# A notebook on an antibody Fv against an FeS cluster biogenesis protein

The target was an FeS cluster biogenesis domain-containing protein from *Paenibacillus*, a family that helps cells assemble iron-sulfur clusters. The binder was an antibody Fv, with residues numbered sequentially along each chain.

Target sequence: MRVEFDSMAKERLEKALNGQPGYFKLITENEGCATGGIFNILLLSEAGATDKPLDSEAFSFLVDAQQEIYFEQTLRLKGHPTFPSFRLSSDSMLYSDHVIIKDRRENLNKAV

Starting VH and VL: VH: DVQLQESGPGLVKPSQSLSLTCTVTGYSSSSAYVLNWIRQFPGNKLEWMGYIDNDGSTKYNPSLKSRISITRDTSKNQFFLQLNSVTTEDTATYYCAIAIGKDEYWGQGTLVTVSA VL: DIVLTQSPTIMSVSPGEKVTLTCSASSSNDDAFLYWYQQKPGSSPKVWIYSTSKLASGVPARFSGSGSGTSYSLTISSMEAEDAASYFCLQADDYIATFGGGTKLELK

This is the structural model for those sequences.
């Protein structure tokens, strides 16, 4: 699987890292819902044991091996011009216009 | 519950600057957001003016780019619009709107009249 | 430099009638983000439809959105009194958001 980015998506992914290392994990939630899953990006300090890397020109992108079946081979992230969110799509379908980054990294100075 | 309130002078003279403040409550300034300014002319036409995001990056409508400035003071949860060299054509109701995650919240708007 | 044209400017419909509001873009961009806003007198606009066809939270199921390329529409399957409002389309792309001119929907 591969993920491609426009310039705004790259800017937002860089801003989300905020100079710290991280992994962007593509996830879908509520797969059992009649309307399909909810799509988001987790920002993690490390890859999980079942995470599979995606081919990307930049950033470390992951998907869980069990969720890979919900996505096509080439994915695109487009930054939303007026929301802090992304469009996730492929050549044949639109997954979501409101993908958000959820930062789950352990804060180095959380007690400060 | 995110709430926005626009404030500023209701009357501005031609060739002067229009300055407005948007005070936002119920959000985290460390969260990702986009704060937009929008105006509505007499006759109901809407115009997107520009934005400032959580990193302080700005983008402006090209029709306004030489006259507009958007700034913020995160310590006071305030955002500022300045529009220079106004004419009577800048008479409008001015709104601020903040996008956080999937949601968008609007202020009630404030009328600014540009008149001699 | 996109222009969004909404016509008619004013539309009067009777309760129970099907309503179709149109939004025409000056050029095609399937990657653009397309919204519909509802605005009632004395209130600020609200997102009503996003992603061309998805209803915002709390929007009644009688509303739908469709379209692609240069032609988009908002449909109300059966007009109700509470649906009387102004409706604006918005297209966002490449750091620019553009509103259509709006259609005022009135109850006959």
């Amino acid at each position: 699987m591969r993920v491609e980015f426009d310039s705004m998506a790259k800017e937002r992914l860089e801003k989300a890292l905020n100079g710290q290392p991280g992994y962007f994990k593509l996830i879908t939630e509520n797969e059992g819902c009649a309307t399909g899953g909810i799509f988001n990006i987790l920002l993690l300090s490390e890859a999980g044991a079942t995470d599979k890397p995606l081919d990307s020109e930049a950033f470390s992108f992951l998907v869980d091996a069990q969720q890979e079946i919900y996505f096509e081979q080439t994915l695109r992230l487009k930054g939303h011009p007026t929301f802090p969110s992304f469009r996730l799509s492929s050549d044949s379908m639109l997954y979501s216009d409101h993908v958000i980054i959820k930062d789950r990294r352990e804060n180095l100075n959380k007690a400060v | 519950d995110v709430q926005l309130q626009e404030s500023g002078p209701g009357l501005v003279k031609p060739s002067q600057s229009l300055s407005l403040t948007c005070t936002v409550t119920g959000y985290s300034s460390s969260s990702a957001y986009v704060l937009n300014w929008i105006r509505q002319f007499p006759g109901n036409k809407l115009e997107w003016m520009g934005y400032i995001d959580n990193d302080g990056s700005t983008k402006y409508n090209p029709s306004l780019k030489s006259r507009i400035s958007i700034t913020r003071d995160t310590s006071k949860n305030q955002f500022f619009l300045q529009l220079n060299s106004v004419t009577t054509e800048d008479t409008a109701t001015y709104y601020c709107a903040i996008a956080i995650g999937k949601d968008e919240y609007w202020g009630q708007g404030t009328l600014v009249t540009v008149s001699a | 430099d996109i222009v969004l044209t909404q016509s008619p400017t004013i539309m009067s419909v009777s309760p129970g009638e099907k309503v179709t509001l149109t939004c025409s873009a000056s050029s095609s961009n399937d990657d653009a983000f397309l919204y519909w806003y509802q605005q009632k007198p004395g209130s600020s606009p609200k997102v009503w439809i996003y992603s061309t066809s998805k209803l915002a939270s709390g929007v009644p199921a009688r509303f739908s959105g469709s379209g692609s390329g240069t032609s988009y529409s908002l449909t109300i399957s059966s007009m109700e009194a509470e649906d009387a409002a102004s409706y604006f389309c918005l297209q966002a792309d490449d750091y620019i958001a553009t509103f259509g001119g709006g259609t005022k929907l009135e109850l006959k």

The site posed a mixed chemical problem. Its centre was a loop, H80-P81-T82-F83-P84, offering rings and nonpolar surface. Around it lay positive charges (K15, K78, R87), the acid D97, and H98. A binder had to cover the greasy centre while answering the charges at the rim.

In the starting model, VH reached F83 and P84 through A32, V34, A99 and E104, while D53 and D55 paired with K15. VL set F33 and Y35 across the loop and placed D93 against K78. Every structure and every outcome below was computed, not measured at the bench, so whether any of these designs truly binds remains unknown.

## 1. VH Y33F with VL D30Y

This design combined two mutations in the first loops of the chains, VH Y33F and VL D30Y. Computed binding went down. Before the change, Y33 only grazed the target's P84 and D30 only grazed R87. Neither replacement was placed confidently, so the new contacts could not be read. D30Y did remove a negative charge near a positive one, which may have contributed, but the pair was not separated. The starting design stayed the working design.

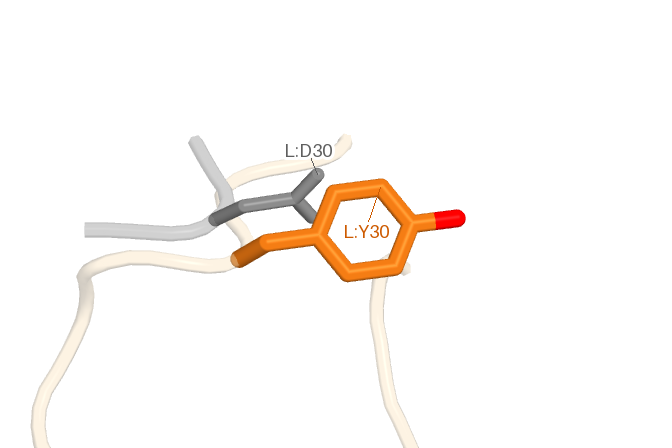
Close-up of VL D30Y, with the old side chain in gray and the new one in orange; target residues are drawn in blue in these views, but none was close enough to appear here. Throughout, dashed lines are the polar contacts of just the one model drawn; a bond that most other predictions lack is treated as absent in the text.

## 2. VH D103E with VL S51D

The next design joined VH D103E, in CDR-H3, to VL S51D, in CDR-L2. Predicted affinity decreased sharply. D103 had made only slight contact with F83, whereas S51 had hydrogen-bonded to the target's D97 and rested against it. The model gave no reliable placement for either new side chain. A likely reason is that S51D put one acid beside another, though D103E was changed at the same time. Neither mutation was kept.

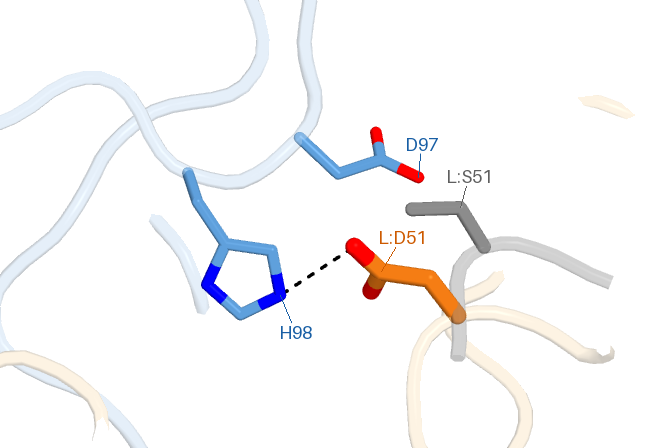
Close-up of VL S51D, with target residues D97 and H98.

## 3. VH D55F

Here a single CDR-H2 residue changed, VH D55F. Computed binding went up, and F55 was carried forward. D55 had formed a salt bridge with K15; F55 gave that up and lay against both K15 and A16. D53 still paired with K15, so the lysine was not left without a partner. The broad aromatic ring probably repaid the lost charge pair by covering more surface. The gain came even though VL Y35 lost its hydrogen bond to H98.

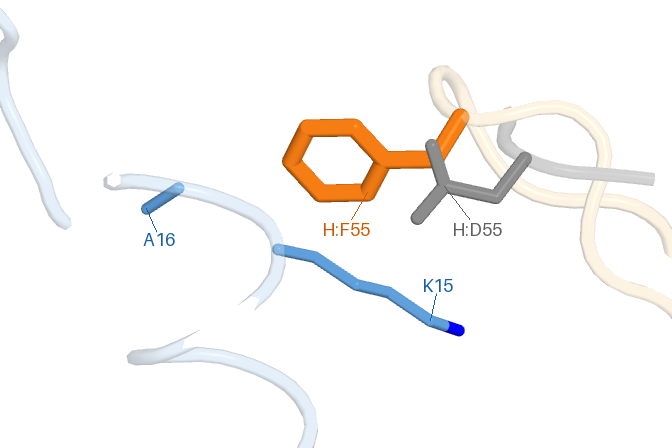
Close-up of VH D55F, with target residues K15 and A16.

## 4. VH K102R with VL A92E

With F55 in place, this design paired VH K102R, in CDR-H3, with VL A92E, in CDR-L3. Predicted affinity decreased by a large margin. K102 had rested on H98, and A92 had sat against P81. Neither substitute had a trustworthy position in the model. Glutamate is larger than alanine and charged, a doubtful match for a proline, but this design alone could not say which mutation did the harm. The working design was unchanged.

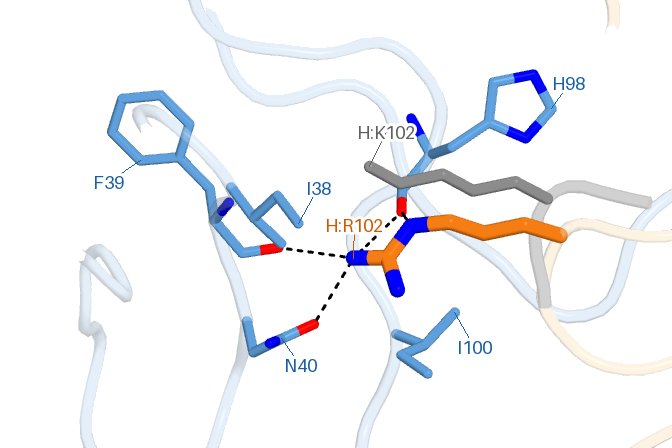
Close-up of VH K102R, with target residues I38, F39, N40, H98 and I100.

## 5. VH K102R

The arginine was then tried alone, as VH K102R. Computed binding held level, and the mutation was not carried forward. R102 still lay on H98, and its side chain added modelled hydrogen bonds to N40 and to the backbone of F39 and H98. VL Y95 also gained one to E11. The contacts do not explain why these additions brought no predicted benefit. Lysine and arginine share a positive charge, and the position appeared to accept either.

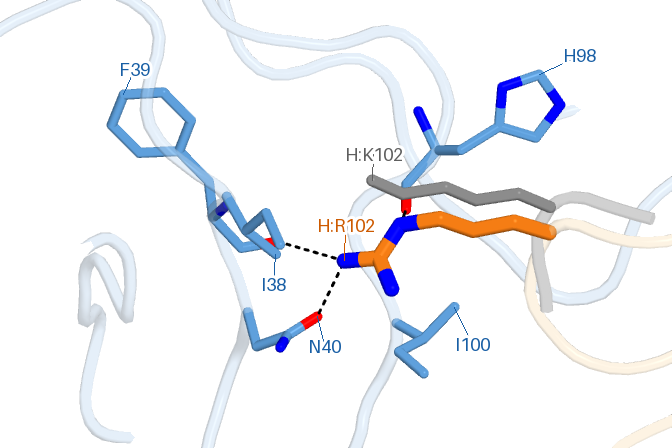
Close-up of VH K102R tried alone, with target residues I38, F39, N40, H98 and I100.

## 6. VL A92E with VL Y95D

Two CDR-L3 mutations came together, VL A92E and VL Y95D. Predicted affinity fell far below that of the working design. A92 had been in contact with P81, while Y95 had covered M8 and hydrogen-bonded to its backbone. The new side chains could not be placed with confidence. Exchanging small or aromatic surface for two acids probably suited P81 and M8 poorly, with the share of each left open. Both original residues stayed.

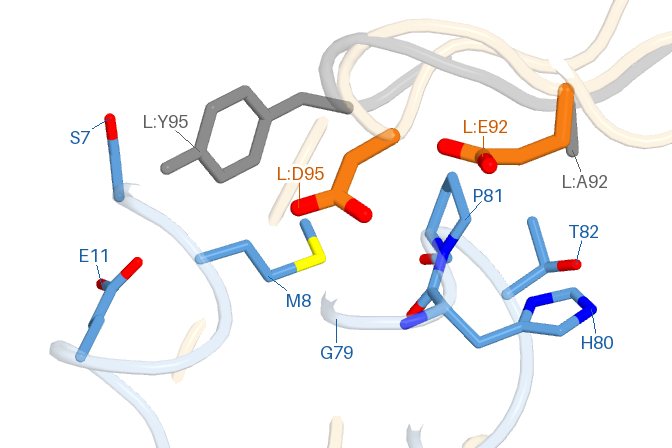
Close-up of VL A92E and Y95D laid onto the earlier design's pose, with target residues S7, M8, E11, G79, H80, P81 and T82.

## 7. VL Y35H

This design changed one CDR-L1 residue, VL Y35H. Computed binding went down. Y35 had hydrogen-bonded to H80 and spread over H80 and F83. H35 kept the hydrogen bond and the contact with H80 but no longer reached F83. Histidine's smaller ring plausibly left the phenylalanine less well covered. The backbone hydrogen bond from VL A32 to R87 also disappeared. Y35 remained in the working design.

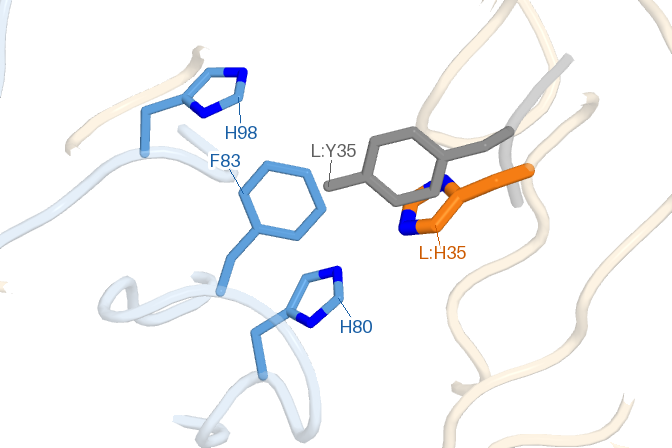
Close-up of VL Y35H, with target residues H80, F83 and H98.

## 8. VL A92E

Now the glutamate stood alone, as VL A92E. Predicted affinity again decreased greatly. A92 had been a small, nonpolar neighbour of P81, and E92 had no dependable pose. Added size and charge beside a nonpolar residue are the likeliest fault. Since K102R alone had been neutral, this result also made A92E the probable source of the loss when those two were combined. A92 was retained.

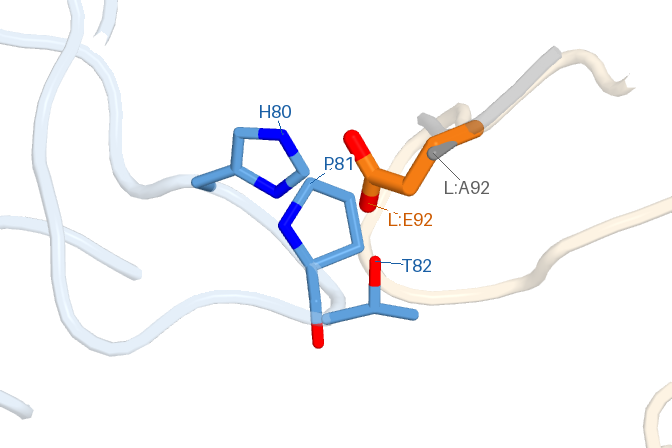
Close-up of VL A92E laid onto the earlier design's pose, with target residues H80, P81 and T82.

## 9. VH F55L with VH A99H

VH F55L was tried alongside VH A99H, in CDR-H3. Computed binding went down heavily. L55 still touched K15 but lost A16, consistent with a smaller side chain that lacks the ring. H99, by contrast, gained contact: it covered T82 as well as F83 and hydrogen-bonded to the backbone of T82. Elsewhere, VL D31 lost its salt bridges with K78 and R87. The damage could not be assigned to either mutation, and both were dropped.

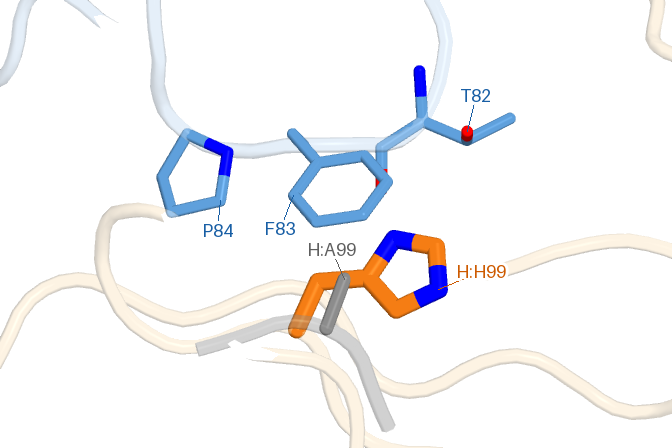
Close-up of VH A99H, with target residues T82, F83 and P84.

## 10. VH K102N with VL F33Y

This design set VH K102N beside VL F33Y, in CDR-L1. Predicted affinity was much reduced. K102 had contacted H98. F33 had been far more deeply engaged, touching K78, G79, H80, P81, R87 and D97. Neither new residue was modelled confidently. An added hydroxyl may have been hard to fit where F33 was so closely surrounded, but asparagine had also removed a positive charge from VH. The working design stood.

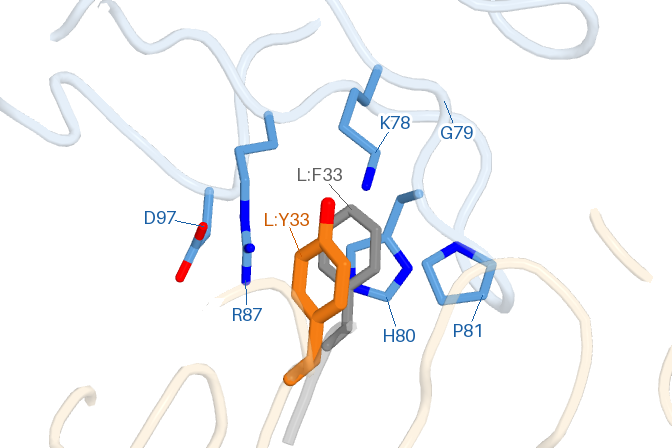
Close-up of VL F33Y, with target residues K78, G79, H80, P81, R87 and D97.

## 11. VH K59Y with VH G101S

Two VH mutations were made, K59Y in CDR-H2 and G101S in CDR-H3. Computed binding went up, and both were carried forward. K59 had made no steady contact; Y59 hydrogen-bonded to E11. S101, like G101, made only slight contacts. VH Y51 now lay against P81 and hydrogen-bonded to its backbone, while VL Y95 gained a hydrogen bond to E11. Tyrosine's polar hydroxyl and ring offer a plausible reason for the gain, but the pair was never split.

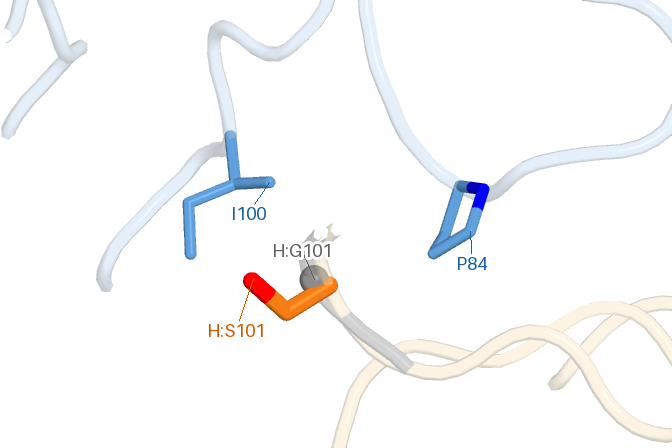
Close-up of VH G101S, with target residues P84 and I100.

## 12. VL Y95D

On this updated background, VL Y95D was tested by itself. Predicted affinity dropped severely. Y95 had hydrogen-bonded to S7, E11 and the backbone of M8, and had covered M8 and E11. D95 merely brushed M8 and P81. Losing the ring, and placing an acid near the acidic E11, probably both hurt. VL D31 also lost its salt bridges with K78 and R87, and VL D94 came near the like-charged D6. Y95 was kept.

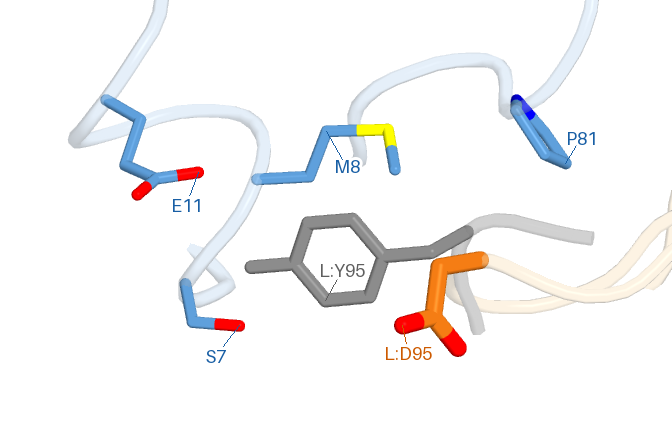
Close-up of VL Y95D, with target residues S7, M8, E11 and P81.

## 13. VL F33L with VL D94V

VL F33L was combined with VL D94V, in CDR-L3. Computed binding went down by a wide margin. F33 had again spanned K78, G79, H80, P81, R87 and D97, whereas D94 had only skimmed P81. No firm placement emerged for L33 or V94. Leucine is nonpolar but lacks an aromatic ring, which may be what this crowded position missed. The accompanying change at D94 keeps that uncertain. Neither mutation entered the working design.

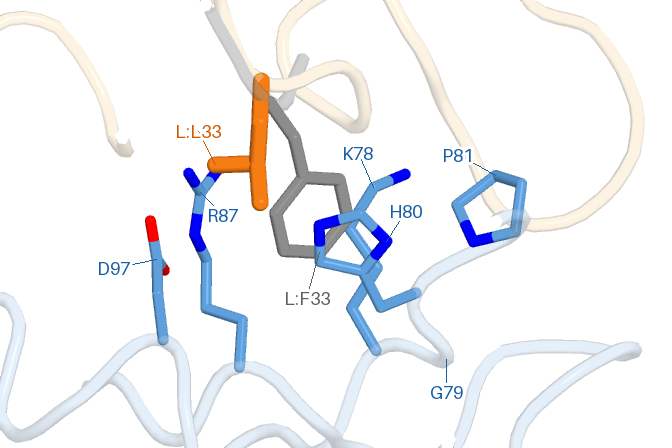
Close-up of VL F33L laid onto the earlier design's pose, with target residues K78, G79, H80, P81, R87 and D97.

## 14. VH V34E

A charge was introduced in CDR-H1 with VH V34E. Predicted affinity decreased markedly, despite a gain in local contacts. E34 still touched T82, F83 and P84, and added a salt bridge with R12 and a hydrogen bond to the backbone of F83. Meanwhile, VH N36 and W48 lost their contacts with T82. An acid amid largely nonpolar surface probably carried a cost that the new salt bridge did not repay. V34 stayed.

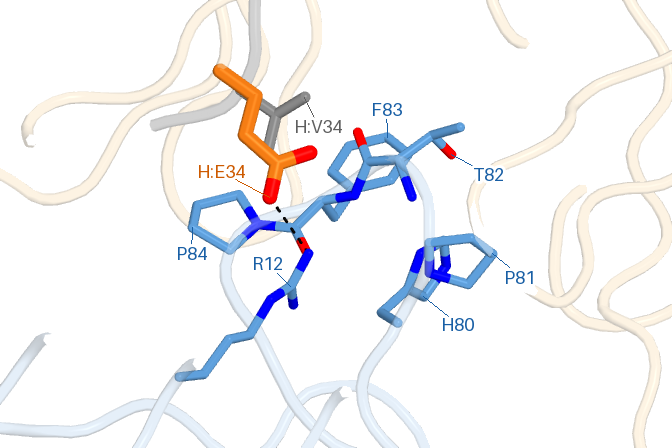
Close-up of VH V34E, with target residues R12, H80, P81, T82, F83 and P84.

## 15. VH Y33P with VH V34S

The last design changed two neighbours in CDR-H1, VH Y33P and VH V34S. Computed binding went down steeply. Y33 had scarcely met P84, while V34 had covered T82, F83 and P84. Neither replacement had a reliable pose. Serine is smaller and more polar than valine, so weaker nonpolar cover is a reasonable suspicion, though proline may also have disturbed the loop. Both mutations were set aside.

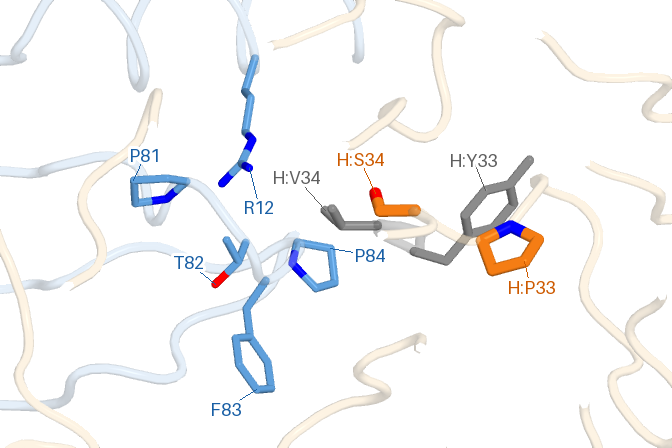
Close-up of VH Y33P and V34S laid onto the earlier design's pose, with target residues R12, P81, T82, F83 and P84.

## The final design and what this target wants

The design that finished best carried VH D55F, K59Y and G101S, with VL unchanged. Its predicted affinity was far above that of the start, with moderate confidence in the modelled interface.

Final VH and VL: VH: DVQLQESGPGLVKPSQSLSLTCTVTGYSSSSAYVLNWIRQFPGNKLEWMGYIDNFGSTYYNPSLKSRISITRDTSKNQFFLQLNSVTTEDTATYYCAIAISKDEYWGQGTLVTVSA VL: DIVLTQSPTIMSVSPGEKVTLTCSASSSNDDAFLYWYQQKPGSSPKVWIYSTSKLASGVPARFSGSGSGTSYSLTISSMEAEDAASYFCLQADDYIATFGGGTKLELK

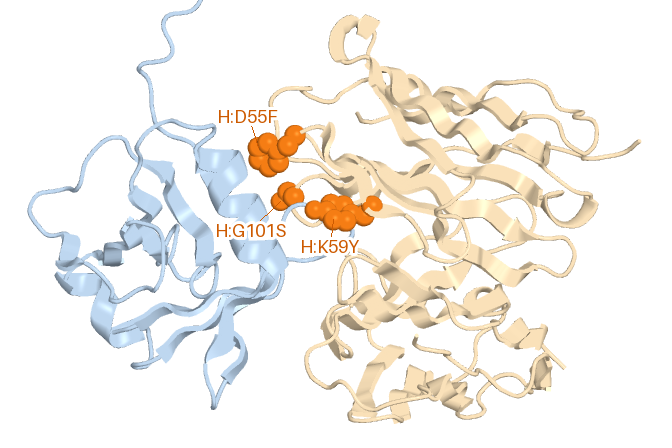
The whole final complex, with the target in pale blue, the binder in pale orange, and the side chains that differ from the start shown as orange spheres.

For the central loop, the predictions favor close nonpolar and aromatic cover. On VH, V34 should stay small and uncharged against T82, F83 and P84; glutamate there was strongly disfavored even with a new salt bridge. On VL, Y35 is preferred for reaching both H80 and F83, and A92 should stay small beside P81. F33 looks best left as phenylalanine, although tyrosine and leucine were tested only in company.

At the rim, the predictions favor an aromatic residue at VH 55, over K15 and A16, with D53 still answering K15's charge. Y59 is promising for its hydrogen bond to E11, but its gain arrived together with G101S. VL Y95 should keep its ring and its hydrogen bonds near M8 and E11; aspartate was a poor substitute. VH 102 tolerates lysine or arginine, while asparagine remains unresolved.

VL D31 and D93 match the positive K78 in the model, though neither was mutated. Acids are better kept to such places and away from P81, the E11 edge and, more tentatively, D97.